The residue to know at this site is a leucine on a strand of the target, Invasion protein IalB from Alphaproteobacteria, a protein involved in pathogenesis. The leucine shares the site with a glycine-aspartate turn and, near the end of the chain, a short charged run of glutamate, lysine and glutamate. A binder therefore meets grease, backbone and charge close together. The binder here is a nanobody. Structures and outcomes alike are computed: a prediction model's view of the interface, not a laboratory assay, decides how each variant fares.

Target sequence: MSVLKSVALSAVGAIFLASSAGADTFEKYGEVEGWKVFADNEKQSCLIEAVDAAENVVQMGLTSDKSAAYVGVFTKAKTDIKSGDKEAVVIDIDGDLYVGEATGMRGNITKGYSGGYVLSDDPKFVEDVAKKYIMTVFPEKEYAFSVNLAGTYKAIEMVKKCNAELNG
Starting nanobody: QVQLQESGGGLVQPGGSLRLSCAASGDISSIRLAGWYRQSPGKQRELVATINGKGRTAHVYSVKGRFTISRENAKNAWYLQMNSLKPEDTGVYYCHAYVRRRPNSWGQGTQVTVSS

Predicted starting complex, target first:
Amino acid sequence: MSVLKSVALSAVGAIFLASSAGADTFEKYGEVEGWKVFADNEKQSCLIEAVDAAENVVQMGLTSDKSAAYVGVFTKAKTDIKSGDKEAVVIDIDGDLYVGEATGMRGNITKGYSGGYVLSDDPKFVEDVAKKYIMTVFPEKEYAFSVNLAGTYKAIEMVKKCNAELNG
Amino acid sequence: QVQLQESGGGLVQPGGSLRLSCAASGDISSIRLAGWYRQSPGKQRELVATINGKGRTAHVYSVKGRFTISRENAKNAWYLQMNSLKPEDTGVYYCHAYVRRRPNSWGQGTQVTVSS
């Protein structure tokens, strides 16, 4: 029986964004080509993050059991996502489509963010994140935003090194 | 300026199949994403599947492997093939189109009821 707790924990944990908690729970491990690499000492895992000028946030990492990759996407823009609701997140990576779940967030140091995670053990998803160029989040919504994926390959390599150091 | 009309809903037994159709008219060349949403009684409208202009698709996990969205550009239409239907698939199904920087377009809805 698959362990639903790993999926749920990843979604809940990552909703507390690195920008809001970066000084408290995340340690900066490095930075490459616009991607910051953080170590999350509570979860013993490393992730990459980019934040754009509108404060939209993209995070990428592995689930705590390392069975799947995730891409976390979050926006401060007004959304139609109610706090606590699960709604689909559509992600377009250079024309390939992926769907994950989003929940609304209120009342923390990252207040006003809405977002969610796309989890996948599909090698195509991981390859697209590392090797393609433009990710568009919420492409069917007025609050769509685009992320330049340049540098993710090198950033993901740094995450692997970071994870190896944490795992020991 | 995009008008959408659904068809193909109905009553079906669990395990059965239905194919929904969405016919689009108006300024259809500007559609960037097309899709299907559904609304179950007492719940909010939720995404089921989406397809872009290149024919690439995505489906929510609850329908993956059972439902397939497809597009027929020559007829300005897209479809939802629904197999292995379950009672929890019951709801009103809406076709959906997104045109960049414009409000989403919706059909009027077609009822799908899965009941023995």

Numbering is sequential along each chain. The leucine is Leu97 of the target, the turn is Gly95-Asp96, and the charged run is Glu140-Lys141-Glu142. In the starting model, the binder's Leu33 (CDR1) and Ala58 (CDR2) cover Leu97, Arg56 (CDR2) pairs with Asp96, and CDR3 lies along the charged run. Each variant below is compared with the reference, meaning the best design so far.

The first variant has threonine in place of Lys54 (CDR2) and lysine in place of Tyr98 (CDR3). With both introduced, the predicted verdict for binding is an improvement, and this variant becomes the reference. Tyr98 rests on the target's Glu140; Lys98 covers Glu140 and Lys141, and its side chain hydrogen-bonds to the backbone of Lys141. A likely reason is that a long, positive side chain suits an acidic patch. Position 54 has little contact either way, though the two swaps aren't separated.

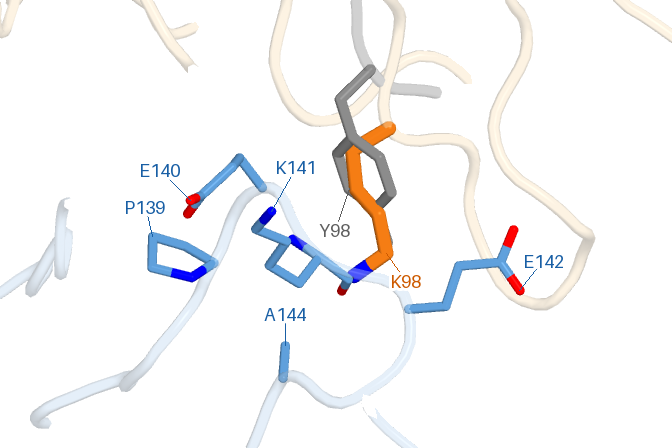
Lysine (orange) in place of Tyr98 (gray), with target residues Glu140, Lys141 and Glu142 among those in blue. In every panel, a dashed line is a polar contact in that particular model; the text follows the consensus of the predictions, so the two can differ.

Next come isoleucine in place of Ala58 (CDR2) and glycine in place of Asn104 (CDR3). With these swaps, the binder likely ranks far below the reference, which stays. In the reference, Ala58 sits against the target's Leu97 and Val99, while Asn104 hydrogen-bonds to the backbone of Glu140 through its side chain and to Glu142 through its own backbone. The model no longer settles on a binding pose. Isoleucine may be too bulky for alanine's place, and glycine has no side chain to bond with; either could contribute.

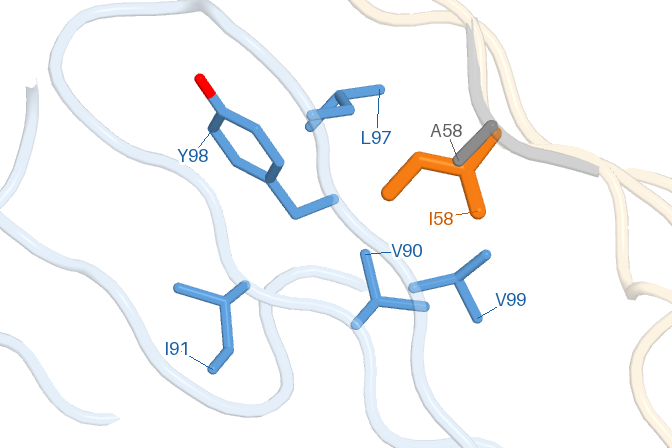
Isoleucine in place of Ala58, laid onto the earlier design's pose, near target residues Leu97, Tyr98 and Val99.

Another variant puts isoleucine in place of Leu33 (CDR1) and methionine in place of Lys98. Measured against the reference, it is predicted to underperform, so the reference stands. Ile33 still covers Glu140 and touches Leu97 instead of Pro139. Met98 makes only faint contact with the charged run, and Asn104's backbone bond to Glu142 goes too. Methionine is about as long as lysine but uncharged, which probably matters beside glutamates.

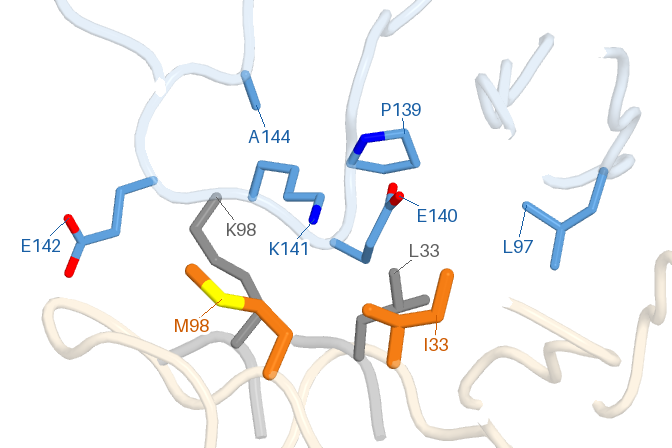
Isoleucine in place of Leu33 and methionine in place of Lys98, near target residues Leu97, Glu140 and Lys141.

Three CDR2 swaps follow: leucine in place of Thr50, tyrosine in place of Arg56 and methionine in place of Thr57. Predicted affinity stands below that of the reference, which is kept. Leu50 gains contact with the target's Val90 and Glu140, and Tyr56 lies on Gly95 and Asp96 but gives up arginine's salt bridge to Asp96. Meanwhile CDR3 loosens: His96 leaves Glu140, and Lys98 loses its bond to the backbone of Lys141. The larger side chains may be disturbing CDR3, but the set doesn't show which one.

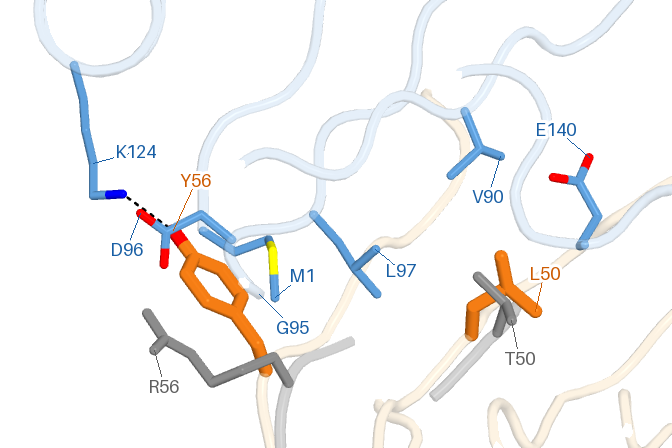
Leucine in place of Thr50 and tyrosine in place of Arg56, near target residues Val90, Gly95, Asp96 and Glu140.

Position 50 returns with tryptophan in place of Thr50, alongside lysine in place of Pro103 (CDR3). If both are introduced, the predicted verdict for binding is a large impairment, and the reference stays. Both original residues touch the target only lightly, Thr50 at Val90 and Leu97, Pro103 at Glu142. The model finds no dependable pose for the variant. The sheer size of tryptophan is one plausible cause, with the proline swap a possible partner.

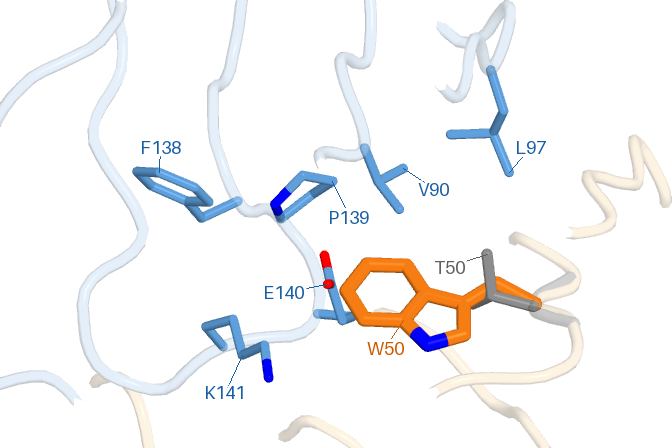
Tryptophan in place of Thr50, laid onto the earlier design's pose, near target residues Val90, Leu97 and Glu140.

The following variant has proline in place of Ile51 and serine in place of Thr57, both in CDR2, plus glycine in place of Pro103. With these, the binder likely ranks far below the reference, which doesn't change. All three original residues have only light contact with the target, so lost contacts explain little. The pose itself becomes uncertain. Proline restricts the backbone and glycine frees it, so altered loop shape is a reasonable guess.

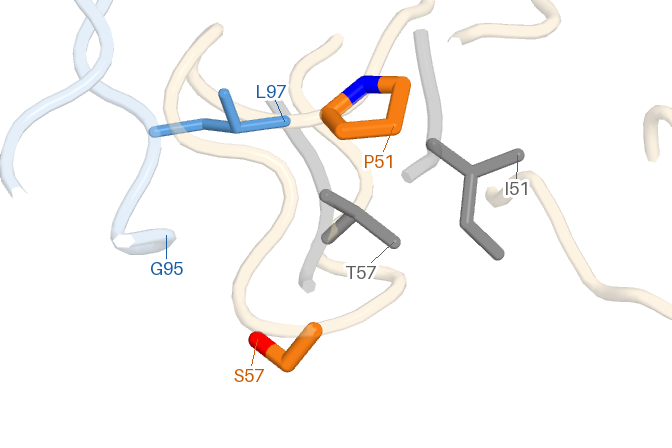
Proline in place of Ile51 and serine in place of Thr57, laid onto the earlier design's pose, near target residues Gly95 and Leu97.

Here phenylalanine stands in place of Leu33 and threonine in place of Lys98. Set beside the reference, the variant is predicted to underperform, and it is dropped. Phe33 keeps Pro139 and Glu140 and adds Leu97. Thr98 hydrogen-bonds to the backbone of Glu140 but no longer reaches Lys141, and the side chains of His96 and Asn104 lose their hold on Glu140. Threonine's short, neutral side chain probably replaces lysine poorly; the extra grease at 33 doesn't make up for it.

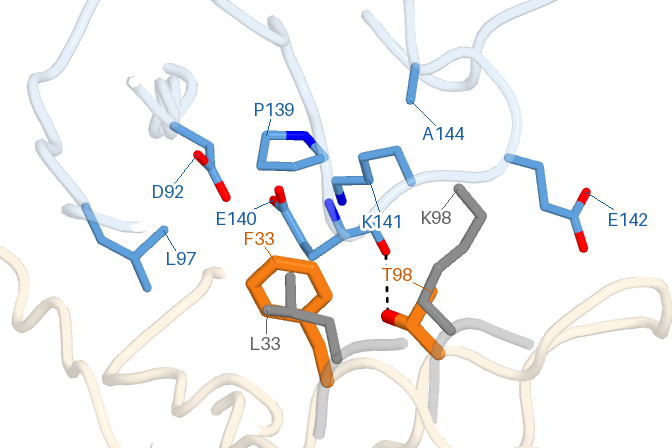
Phenylalanine in place of Leu33 and threonine in place of Lys98, near target residues Leu97, Pro139, Glu140 and Lys141.

The next set is tyrosine in place of Arg56, tyrosine in place of His96 (CDR3) and histidine in place of Asn104. Predicted affinity stands far below that of the reference, which remains. In the reference, Arg56 pairs with the target's Asp96, His96 both bonds to and rests on Glu140, and Asn104 bonds to Glu140 and Glu142. The variant has no trustworthy pose to compare. Three contact residues change at once, two of them to bulkier aromatic rings, so the cause can't be assigned.

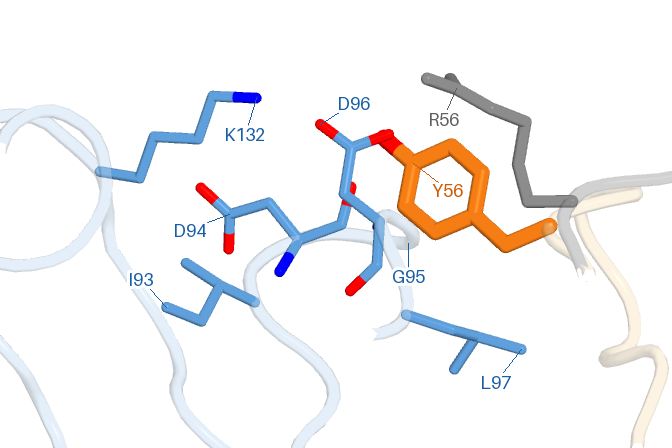
Tyrosine in place of Arg56, laid onto the earlier design's pose, near target residues Gly95, Asp96 and Leu97.

Two more CDR2 swaps are lysine in place of Arg56 and glutamate in place of Ala58. If they are introduced, the predicted verdict for binding is a large impairment; the reference stands. Lysine keeps arginine's positive charge, whereas glutamate brings a negative charge to the spot where Ala58 meets Leu97 and Val99. The model loses confidence in the pose. Burying a charge against greasy residues is the likelier problem, though the pair is untested separately.

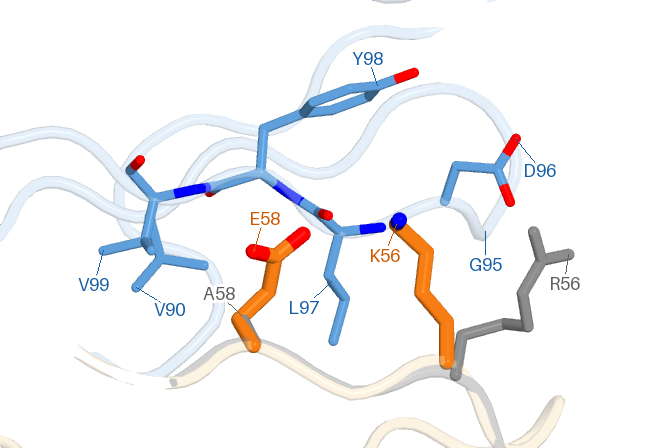
Glutamate in place of Ala58 and lysine in place of Arg56, laid onto the earlier design's pose, near target residues Asp96, Leu97 and Val99.

Now valine replaces His59 (CDR2) and tyrosine replaces Lys98. With these swaps, the binder likely ranks below the reference, which is retained. Position 59 brushes the target's Val99 before and after. Tyr98 still rests on Glu140 but gives up Lys141, and the side chains of His96 and Asn104 let go of Glu140. Tyrosine offers a ring but no positive charge, which may be why it serves this acidic patch less well.

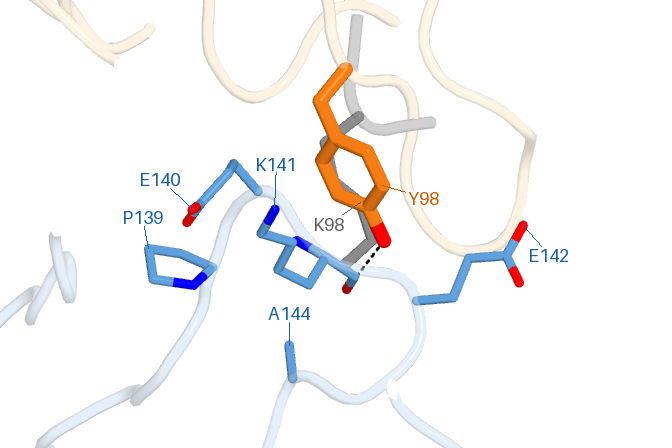
Tyrosine in place of Lys98, near target residues Glu140, Lys141 and Glu142.

Glutamate in place of Leu33, isoleucine in place of Arg56 and tryptophan in place of His59 come together next. Against the reference, this variant is predicted to underperform by a wide margin, and the reference holds. Leu33 lies against the target's Pro139 and Glu140, so Glu33 would set one negative charge beside another. That repulsion is a fair suspect for the missing pose, but the other two swaps may share the blame.

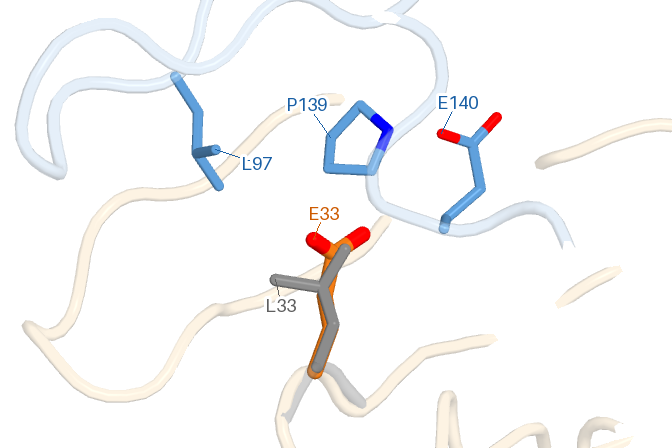
Glutamate in place of Leu33, laid onto the earlier design's pose, near target residues Leu97, Pro139 and Glu140.

Isoleucine in place of Leu33 appears again, this time with serine in place of Asn104. Predicted affinity stands above that of the reference, and both swaps are carried forward. Ile33 covers Leu97, Pro139 and Glu140. Ser104 gives up asparagine's bond to Glu140 but keeps the backbone bond to Glu142 and adds one from its side chain. A small polar residue seems to fit beside this glutamate; how much each swap contributes stays open.

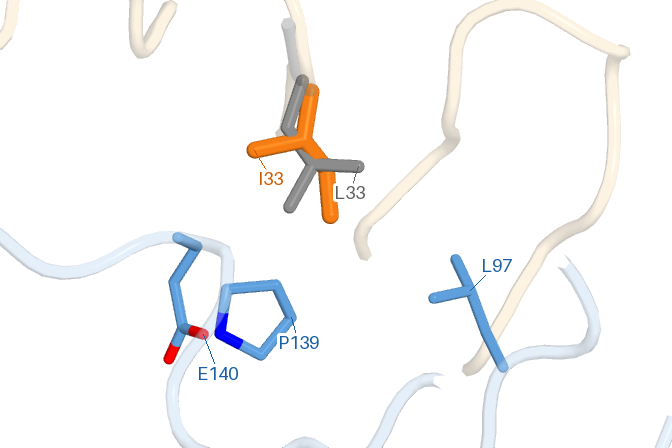
Isoleucine in place of Leu33, near target residues Leu97, Pro139 and Glu140.

In CDR2, alanine now takes the place of Asn52 and tyrosine that of Thr57. If both are introduced, the predicted verdict for binding is a large impairment, so the reference stays. Asn52 hydrogen-bonds to the backbone of Gly95 and rests on Leu97; Ala52 only grazes Leu97. Position 57 touches Leu97 lightly either way. Alanine's side chain cannot hydrogen-bond, which probably accounts for part of the loss. Lys98 also draws back from Lys141 and Glu142.

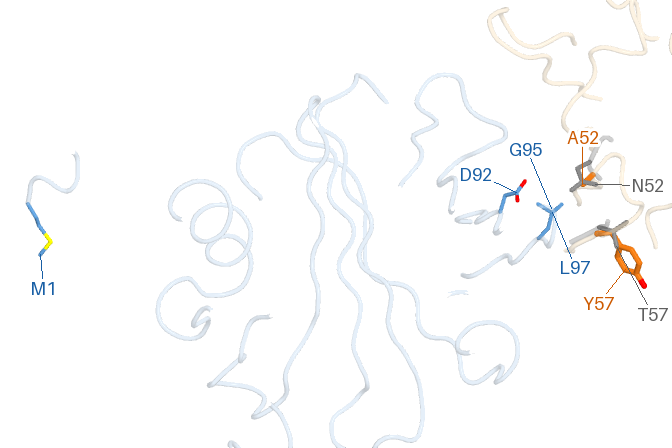
Alanine in place of Asn52 and tyrosine in place of Thr57, near target residues Asp92, Gly95 and Leu97.

A further variant has asparagine in place of Arg56 and lysine in place of Ser104. With them, the binder likely ranks below the reference, which is kept. Asn56 swaps the salt bridge to Asp96 for a hydrogen bond to the backbone of Gly95. Lys104 loses both bonds to Glu142 and sits close to the target's Lys141, while Lys98 loses its salt bridge with Glu142. Repulsion between like charges is the likely trouble at 104.

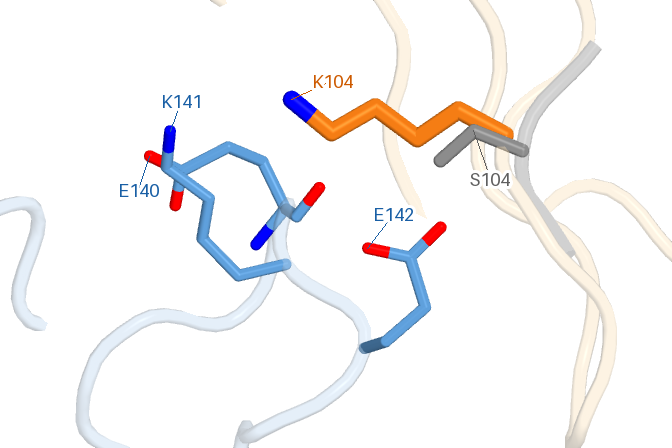
Lysine in place of Ser104, near target residues Glu140, Lys141 and Glu142.

This variant combines lysine in place of Thr54, serine in place of Arg56 and leucine in place of Val99 (CDR3). Set against the reference, it is predicted to outperform it, and all three swaps are adopted. Lys54, the starting residue restored, covers Gly95. Ser56 trades the salt bridge for contact with Leu97 and a side-chain hydrogen bond to its backbone. Position 99 has no steady contact before or after. A small polar residue may suit 56 because it can sit close to the strand, though the gain belongs to the set.

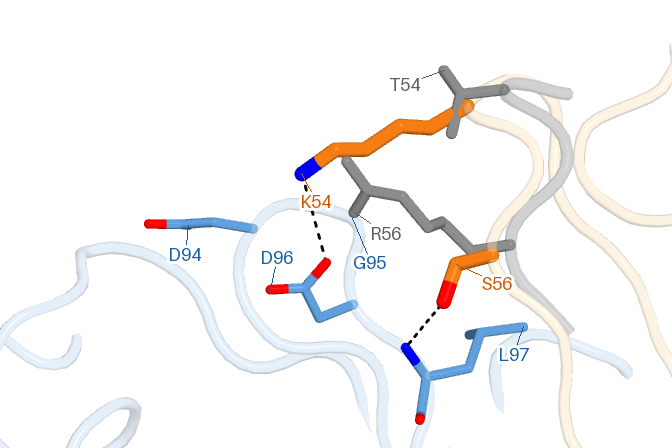
Serine in place of Arg56 and lysine in place of Thr54, near target residues Gly95, Asp96 and Leu97.

That last variant is the overall best, predicted to rank far above the starting design. It differs from the start by isoleucine at 33, serine at 56, lysine at 98, leucine at 99 and serine at 104.

Final nanobody: QVQLQESGGGLVQPGGSLRLSCAASGDISSIRIAGWYRQSPGKQRELVATINGKGSTAHVYSVKGRFTISRENAKNAWYLQMNSLKPEDTGVYYCHAKLRRRPSSWGQGTQVTVSS

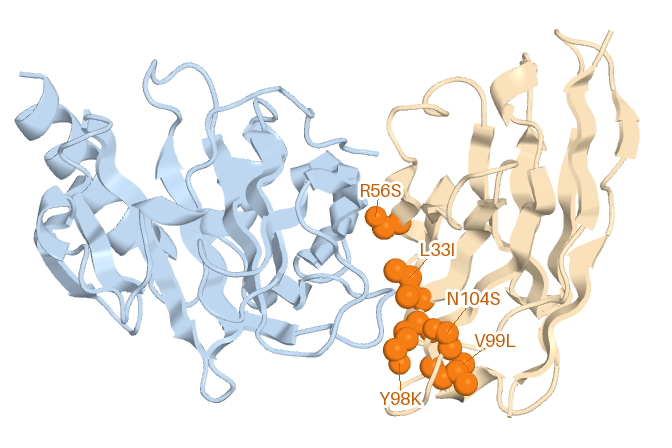
The whole final complex, with the target in pale blue, the binder in pale orange and the side chains that differ from the start as orange spheres.

What this target wants, as far as the predictions favor anything, is a greasy centre with polar and positive contacts around it. At 33, a medium-sized greasy residue facing Leu97 and Pro139 is favored. Isoleucine appears in both a losing and a winning set, so its partners matter, and glutamate appears only in a large loss. At 58, small alanine is the safe choice, since isoleucine and glutamate both fall in sets that lose the pose. Asn52 is worth keeping for its bond to the backbone of Gly95.

At 98, lysine is the most consistent preference: methionine, threonine and tyrosine each sit in weaker variants, always with a companion swap. At 104, serine bonding to Glu142 looks best, while glycine, histidine and lysine all come in losing sets. At 56, the salt bridge to Asp96 looks dispensable, because serine wins without it; tyrosine, lysine, isoleucine and asparagine all appear in losing company.

The predictions advise against bulk at 50, negative charge at 33 or 58, and extra positive charge beside Lys141. They also urge caution with proline at 51 and with changes at 103, even where contact is light.